How does a small protein get a grip on a surface where oily phenylalanines lie among arginines, lysines and acids? Nonpolar groups generally prefer to be covered, while charged ones give up their water reluctantly unless they get a partner in return. That is the problem posed by this site on PilT from the Microgenomates group. Every structure and binding outcome here comes from prediction, and none has been measured.

The target sequence, which may be one domain of the protein, is: MIVLDTSTLVRFFTRDDESKARKVKILLESDEELLLIDAVVMELIYTLIRVYGQSKDQILEIFRFLLSRANIQINSELRKAIKVYEEENISITDSLLVIYGQNNKIASFDDKLLKIKGTKGIWK

The starting design, a 64-residue minibinder, is: MQKLKNMLYMKLMMAGWDILDPIIAQIKKDNPGISKKELFKKIEKAQKKIHKVRRVIWKEIEKL

The two are predicted to dock like this:
């Protein structure tokens, strides 16, 4: 199993370095089993929005691509968080908090987060 | 139907990726020795146009 790094995915989606982007395309199209972890997804989205100026619509297309790849392993909580991110006007990080909050309480002061169905805060 | 839509989203992303190849080749031909940074600046406009078209097709796939 090969673990995907943030910079690897940035090369592919931006093509800001053609040689590296080509290597990543070959890897993504291979039969290799790839692992995509929460921290890398969070950093990828931050980088694409803040450094490369991508829109939420571009991020959603990227997620659809990553989820469509049978050789990319993504944990169930992160898969669910991506769906929340598509449906709600909150960050991907807050979407993951919503998923973990379905069976737990959330320590948060963010009223927008706490108004999402199924979340339960610990403070009044 | 969702399996078909997922396959179409994947194919759409890759088609948009691949369309840049001849554009990049032409930029390199017109600008020998171009740096990575300057190359990226020149293709950004094409990437934005490709994204707009891809977005239209993506929305039509959603309606299937």

The binder meets the site with two helices. The first lies against the target's Phe12 and Phe65 and reaches Arg15, Arg22 and Lys25. The second runs from the loop around the target's Asp16 to its Asp57, Glu61 and Arg64. Each mutant is compared with the running best, which at first is the starting design.

## Isoleucine at 21

True or false: isoleucine in place of Asp21, in the binder's first helix, would favor binding? False, it is predicted to weaken it.

The aspartate forms salt bridges with the target's Arg15 and Arg22, despite sitting near the like-charged Glu18. Isoleucine merely rests against Arg15. The binder also shifts, and its Trp17 loses hold of the target's Phe12, so the cost probably extends beyond the missing charge.

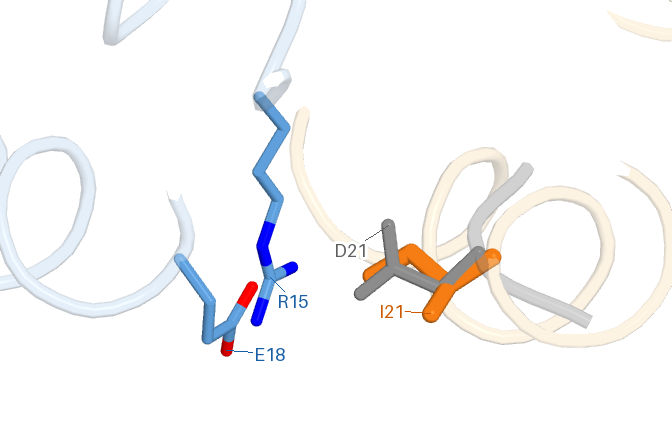
Isoleucine in place of Asp21 near the target's Arg15 and Glu18, with the old binder laid onto the new pose, the old side chain gray, the new one orange and target residues blue. Dashes in these pictures mark polar contacts in a single prediction; the text counts only contacts that most of the models share.

## Glutamine at 18

Should glutamine in place of Asp18, also in the first helix, be avoided? Yes, predicted binding drops.

Asp18 pairs with the target's Lys25, whereas glutamine finds no lasting partner. A neutral amide seems a poor substitute for an acid opposite this lysine.

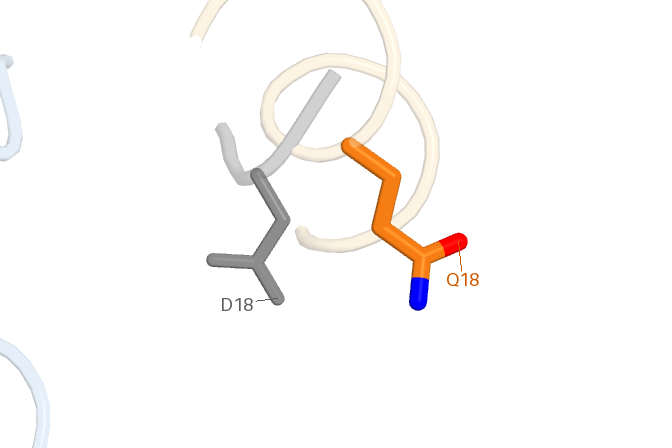
Glutamine in place of Asp18, with the old binder laid onto the new pose and no target residue close enough to draw.

## Arginine at 13

Is arginine in place of Met13, in the first helix, likely to hurt the interaction? Yes, the prediction is for weaker binding.

Methionine nestles against the target's Glu61, Ile62 and Phe65. Arginine keeps Phe65 and reaches Phe13, but loses the others and makes no salt bridge with Glu61. Its charge is probably unwelcome in such oily surroundings.

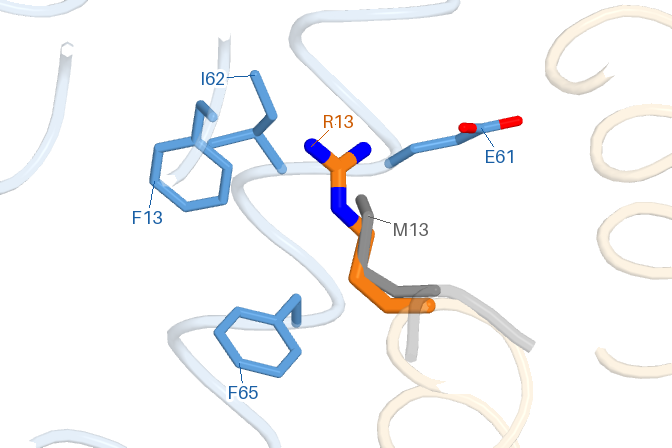
Arginine in place of Met13, with the target's Phe13, Glu61, Ile62 and Phe65.

## Lysine at 62

Is lysine in place of Glu62, at the end of the second helix, predicted to improve on the running best? No, the two are roughly equal.

The salt bridge to the target's Arg64 disappears, and lysine only grazes the target's Glu86. That even a charge reversal is tolerated suggests this peripheral pairing contributes little.

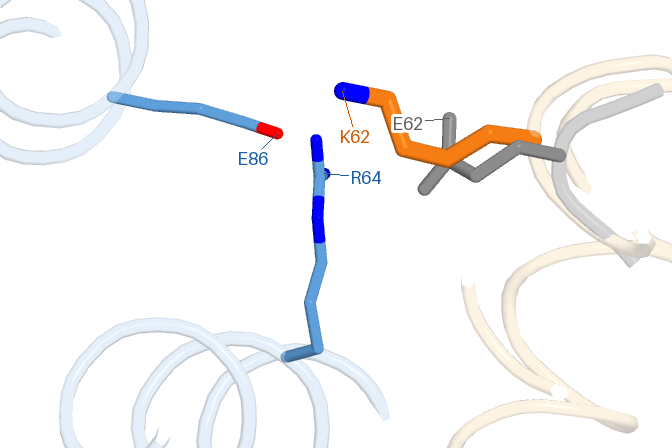
Lysine in place of Glu62, with the target's Arg64 and Glu86.

## Leucine at 51

Is binding preserved with leucine in place of His51, in the second helix? Yes, it is predicted to be essentially unchanged.

Histidine lies against the target's Asp57 and Gln58 and hydrogen-bonds to Glu61. Leucine keeps only the Gln58 contact, so that hydrogen bond appears dispensable. The starting design remains the running best.

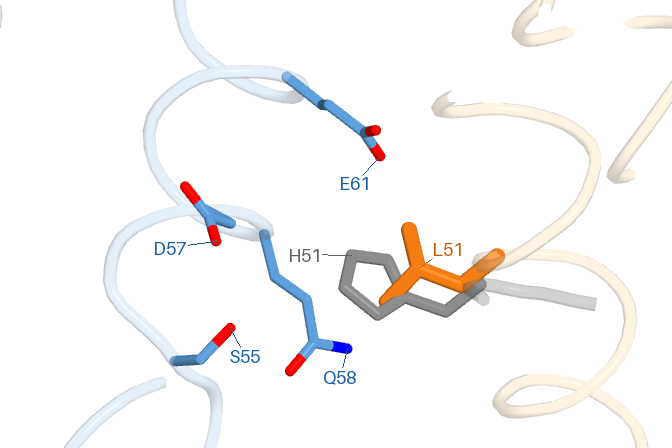
Leucine in place of His51, with the target's Ser55, Asp57, Gln58 and Glu61.

## Asparagine at 21

True or false: asparagine in place of the binder's Asp21 would favor binding? False, predicted binding falls sharply.

Asparagine has nearly the shape of aspartate but lacks its charge, and the model can no longer place the binder reliably. Together with the isoleucine mutant, this suggests that the target's Arg15 and Arg22 want an acid. Why the gentler substitution fares worse is unexplained.

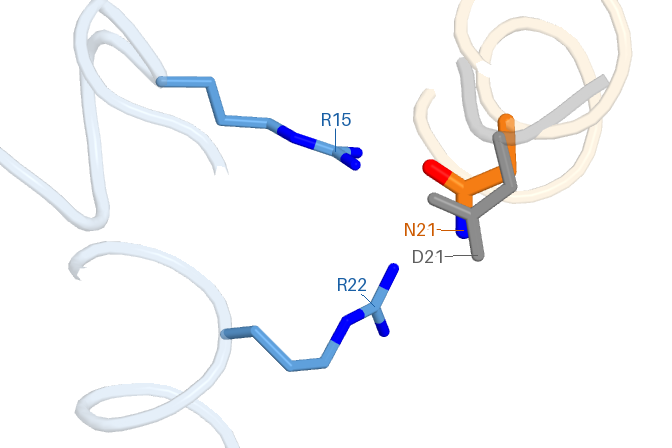
Asparagine in place of Asp21, laid onto the earlier design's pose, with the target's Arg15 and Arg22.

## Asparagine at 13

Should asparagine in place of the binder's Met13 be avoided? Yes, it lowers predicted binding.

Of methionine's partners on the target, asparagine retains only Phe65. It is short and polar where arginine is long and charged, and neither seems able to stand in for a flexible, nonpolar side chain.

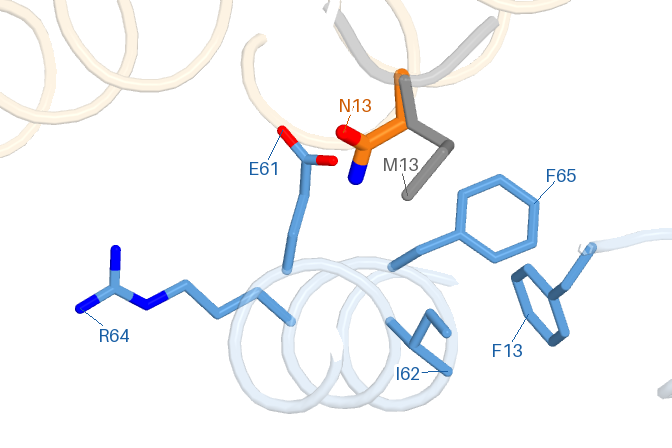
Asparagine in place of Met13, with the target's Phe13, Glu61, Ile62, Arg64 and Phe65.

## Tyrosine at 51

Is tyrosine in place of the binder's His51 likely to hurt? No, it is predicted to help, and this mutant becomes the running best.

Tyrosine gives up the hydrogen bond to the target's Glu61 and instead lies against both Glu61 and Gln58. The binder's Arg55 gains a salt bridge with Glu61, and its Phe40 meets the target's Arg15. Since leucine makes no difference here, the gain may come from the broad ring and the adjustments around it.

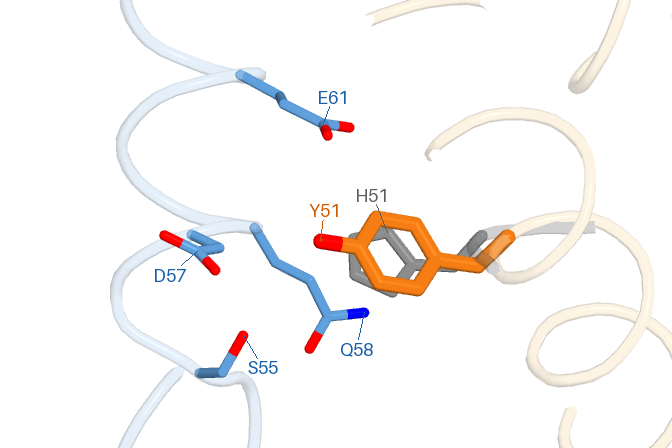
Tyrosine in place of His51, with the target's Ser55, Asp57, Gln58 and Glu61.

## Methionine at 54

Is methionine in place of Arg54, in the second helix, a predicted improvement on the running best, which now carries Tyr51? No, it is a step backward.

Arginine forms a salt bridge with the target's Glu61, while methionine makes no consistent contact. The binder's Tyr9 picks up a hydrogen bond to that glutamate's backbone, but this apparently cannot replace the charge pair.

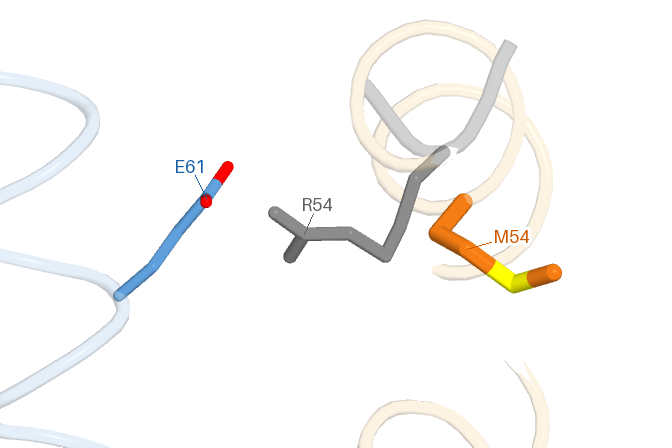
Methionine in place of Arg54, with the target's Glu61.

## Glutamate at 47

Is binding preserved with glutamate in place of Gln47, in the second helix? Yes, the prediction hardly moves.

Glutamine hydrogen-bonds to the backbone of the target's Thr14. Glutamate lacks the amide's donor group and only brushes the target's Gln58. The lost bond seems to matter little, but nothing is gained, so Gln47 stays.

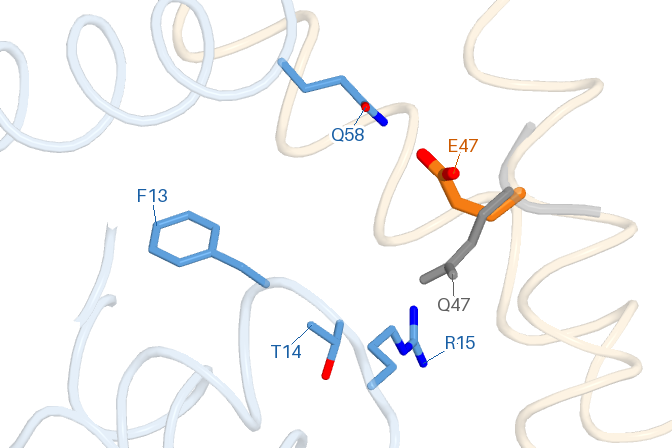
Glutamate in place of Gln47, with the target's Phe13, Thr14, Arg15 and Gln58.

## Glutamine at 54

True or false: glutamine in place of the binder's Arg54 would favor binding? False, it is predicted to be far worse.

Glutamine cannot reproduce the salt bridge with the target's Glu61, and no trustworthy arrangement of the complex emerges. As with methionine, the missing positive charge is the likely cause, though it does not explain the larger drop.

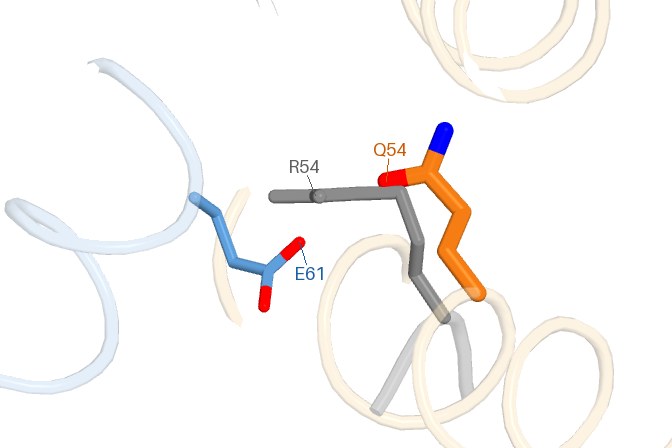
Glutamine in place of Arg54, with the target's Glu61.

## Valine at 43

Should valine in place of Ile43, in the second helix, be avoided? Not necessarily, since the predicted effect is neutral.

Isoleucine only skims the target's Arg15 and Glu18, and the shorter valine has no persistent contact. There is probably little to lose at this fringe position, and the running best keeps its isoleucine.

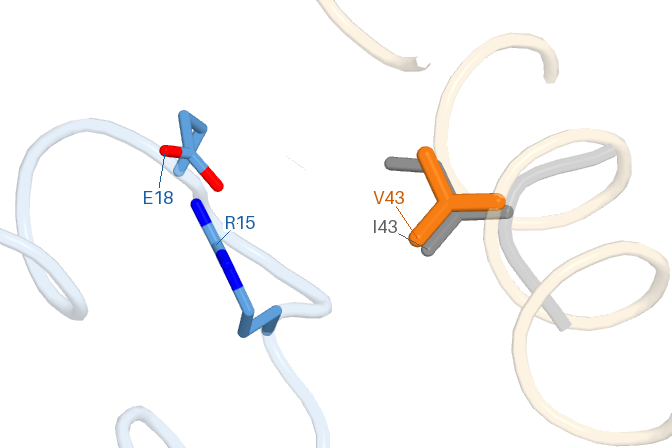
Valine in place of Ile43, with the target's Arg15 and Glu18.

## Tyrosine at 10

Is tyrosine in place of Met10, in the first helix, likely to hurt? No, it should strengthen predicted binding, and Tyr10 joins Tyr51 in the running best.

Methionine touches the target's Phe65. Tyrosine keeps that contact and extends to Arg69, while the binder's Asn6 settles against the target's Ser68. An aromatic ring plausibly suits this spot because it can lie against both a phenylalanine and the flat end of an arginine.

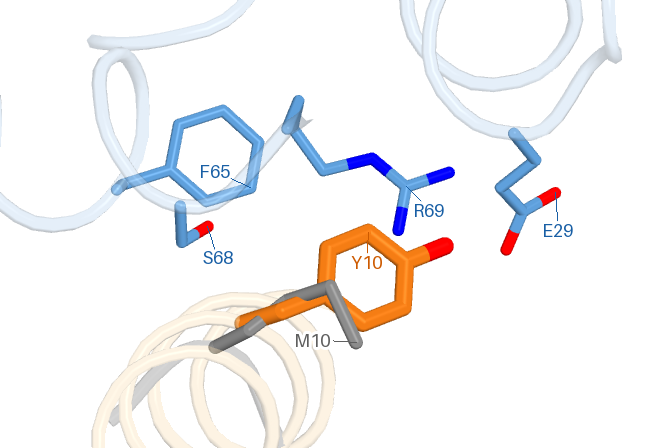
Tyrosine in place of Met10, with the target's Glu29, Phe65, Ser68 and Arg69.

## Arginine at 58

Is arginine in place of Trp58, in the second helix, predicted to improve on the running best? Yes, by a large margin, and it is carried forward with both tyrosines.

Tryptophan rests on the target's Glu61 and Arg64. Arginine still lies along Glu61 but adds a salt bridge to Asp57. The binder's Tyr51 trades its Glu61 contact for a hydrogen bond to Asp57, and its Met13 gains contact with the target's Phe12 and Glu61. This acidic patch appears better served by a positive charge than by a bulky ring.

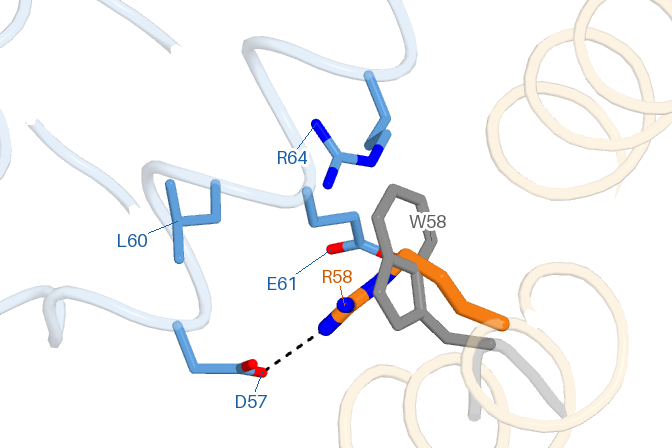
Arginine in place of Trp58, with the target's Asp57, Leu60, Glu61 and Arg64.

## Asparagine at 13, in a new setting

Is binding preserved with asparagine in place of Met13, now that the binder carries Tyr10, Tyr51 and Arg58? No, predicted binding is greatly reduced.

Methionine here touches the target's Phe12, Phe13, Glu61 and Phe65, and asparagine again keeps only Phe65. The penalty is steeper than before, perhaps because methionine now covers more of the aromatic cluster.

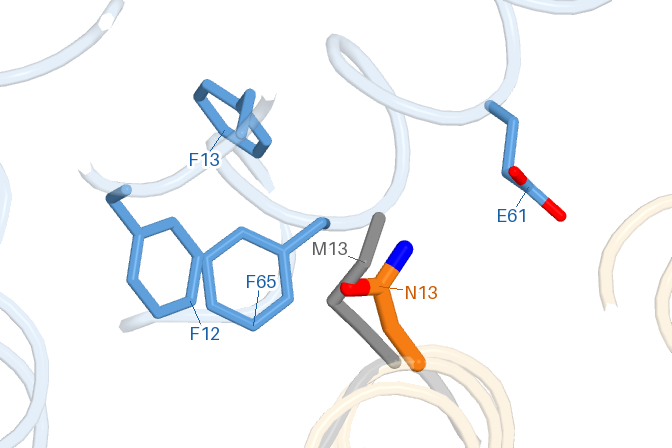
Asparagine in place of Met13, with the target's Phe12, Phe13, Glu61 and Phe65.

## Arginine at 14

True or false: arginine in place of Met14, in the first helix, would favor binding? False, it causes a large predicted loss.

Methionine fits against the target's Phe12, Lys25 and Phe65. Arginine abandons them for a salt bridge with Glu29, and the binder's Met13 also loses Phe12. A new charge pair seems poor payment for uncovering the phenylalanines.

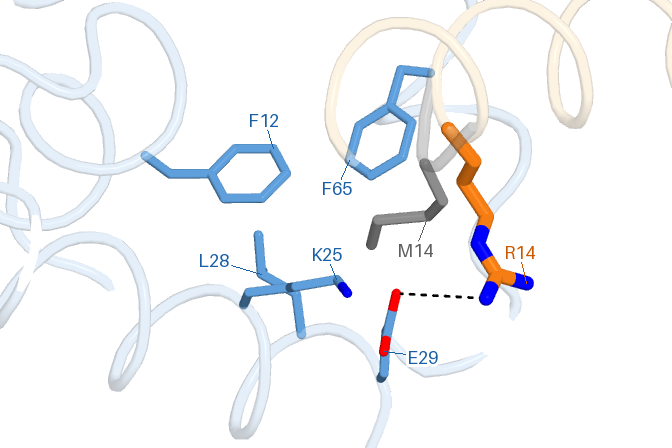
Arginine in place of Met14, with the target's Phe12, Lys25, Leu28, Glu29 and Phe65.

## Glutamine at 62

Should glutamine in place of the binder's Glu62 be avoided? Not necessarily, as predicted binding stays about level.

The salt bridge to the target's Arg64 gives way to glancing contact with Arg64 and Glu86. Like the lysine mutant, this suggests that charge here matters little. The running best is unchanged.

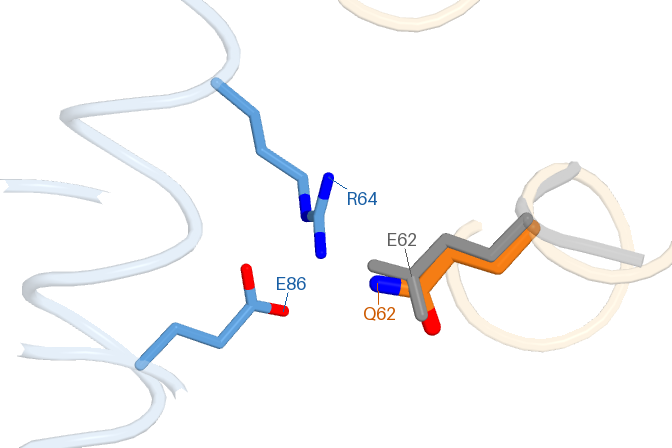
Glutamine in place of Glu62, with the target's Arg64 and Glu86.

## Tryptophan at 40

Is tryptophan in place of Phe40, in the second helix, likely to hurt? No, the modelled interaction stays much the same, and the substitution is not kept.

Phenylalanine sits against the target's Thr14, Arg15, Asp16 and Tyr52. Tryptophan keeps Asp16 and Tyr52 and hydrogen-bonds to the Thr14 backbone, but loses Arg15. The exchange looks about even.

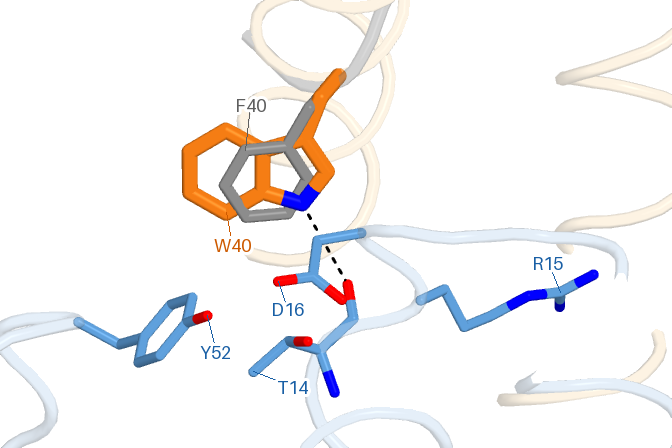
Tryptophan in place of Phe40, with the target's Thr14, Arg15, Asp16 and Tyr52.

## Serine at 54

Is serine in place of the binder's Arg54 a predicted improvement? No, it falls behind the running best.

Serine hydrogen-bonds to the target's Glu61, and the binder's Tyr51 makes additional contacts nearby, yet these do not seem to make up for the salt bridge. Methionine, glutamine and serine all trail arginine, which points to charge as the useful feature.

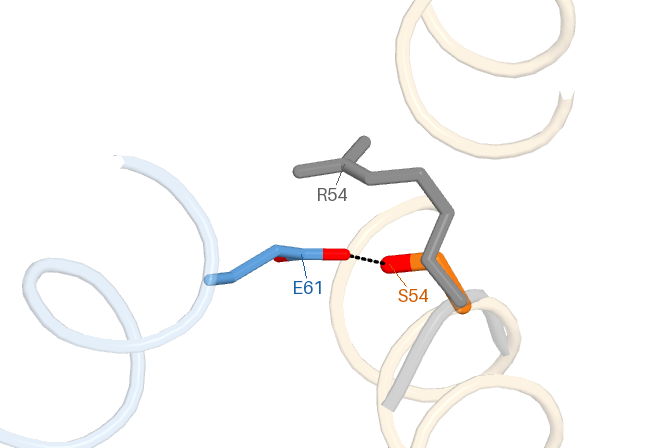
Serine in place of Arg54, with the target's Glu61.

## What this target wants

The best design overall has tyrosine in place of Met10, tyrosine in place of His51 and arginine in place of Trp58. It is predicted to bind far better than the starting design, with a confidently modelled interface.

Its sequence is: MQKLKNMLYYKLMMAGWDILDPIIAQIKKDNPGISKKELFKKIEKAQKKIYKVRRVIRKEIEKL

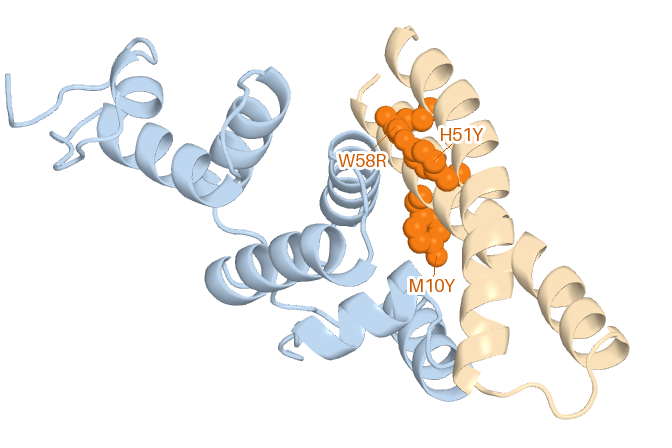
The final complex, with the target pale blue, the binder pale orange and the side chains that differ from the start as orange spheres.

On the binder's first helix, the predictions favor nonpolar cover for the target's Phe12, Phe13 and Phe65. Met13 and Met14 supply it, and Tyr10 extends it toward the target's Arg69. The binder's Trp17 also lies on Phe12 and hydrogen-bonds to its backbone, though no mutant tests its importance. Beside this core, the predictions favor acids, with the binder's Asp18 facing the target's Lys25 and its Asp21 facing Arg15 and Arg22.

On the second helix, they favor positive charge toward the target's Asp57 and Glu61, provided by Arg58 and Arg54, with the ring of Tyr51 alongside. Binder positions 40, 43, 47 and 62 tolerate the substitutions tried without a predicted gain.

The changes to avoid, by these predictions, are polar or charged side chains at binder positions 13 and 14, even when a new salt bridge is on offer, and neutral ones at 18, 21 and 54. The modelled site favors a binder that covers its phenylalanines and meets the charged patches on either side with opposite charges.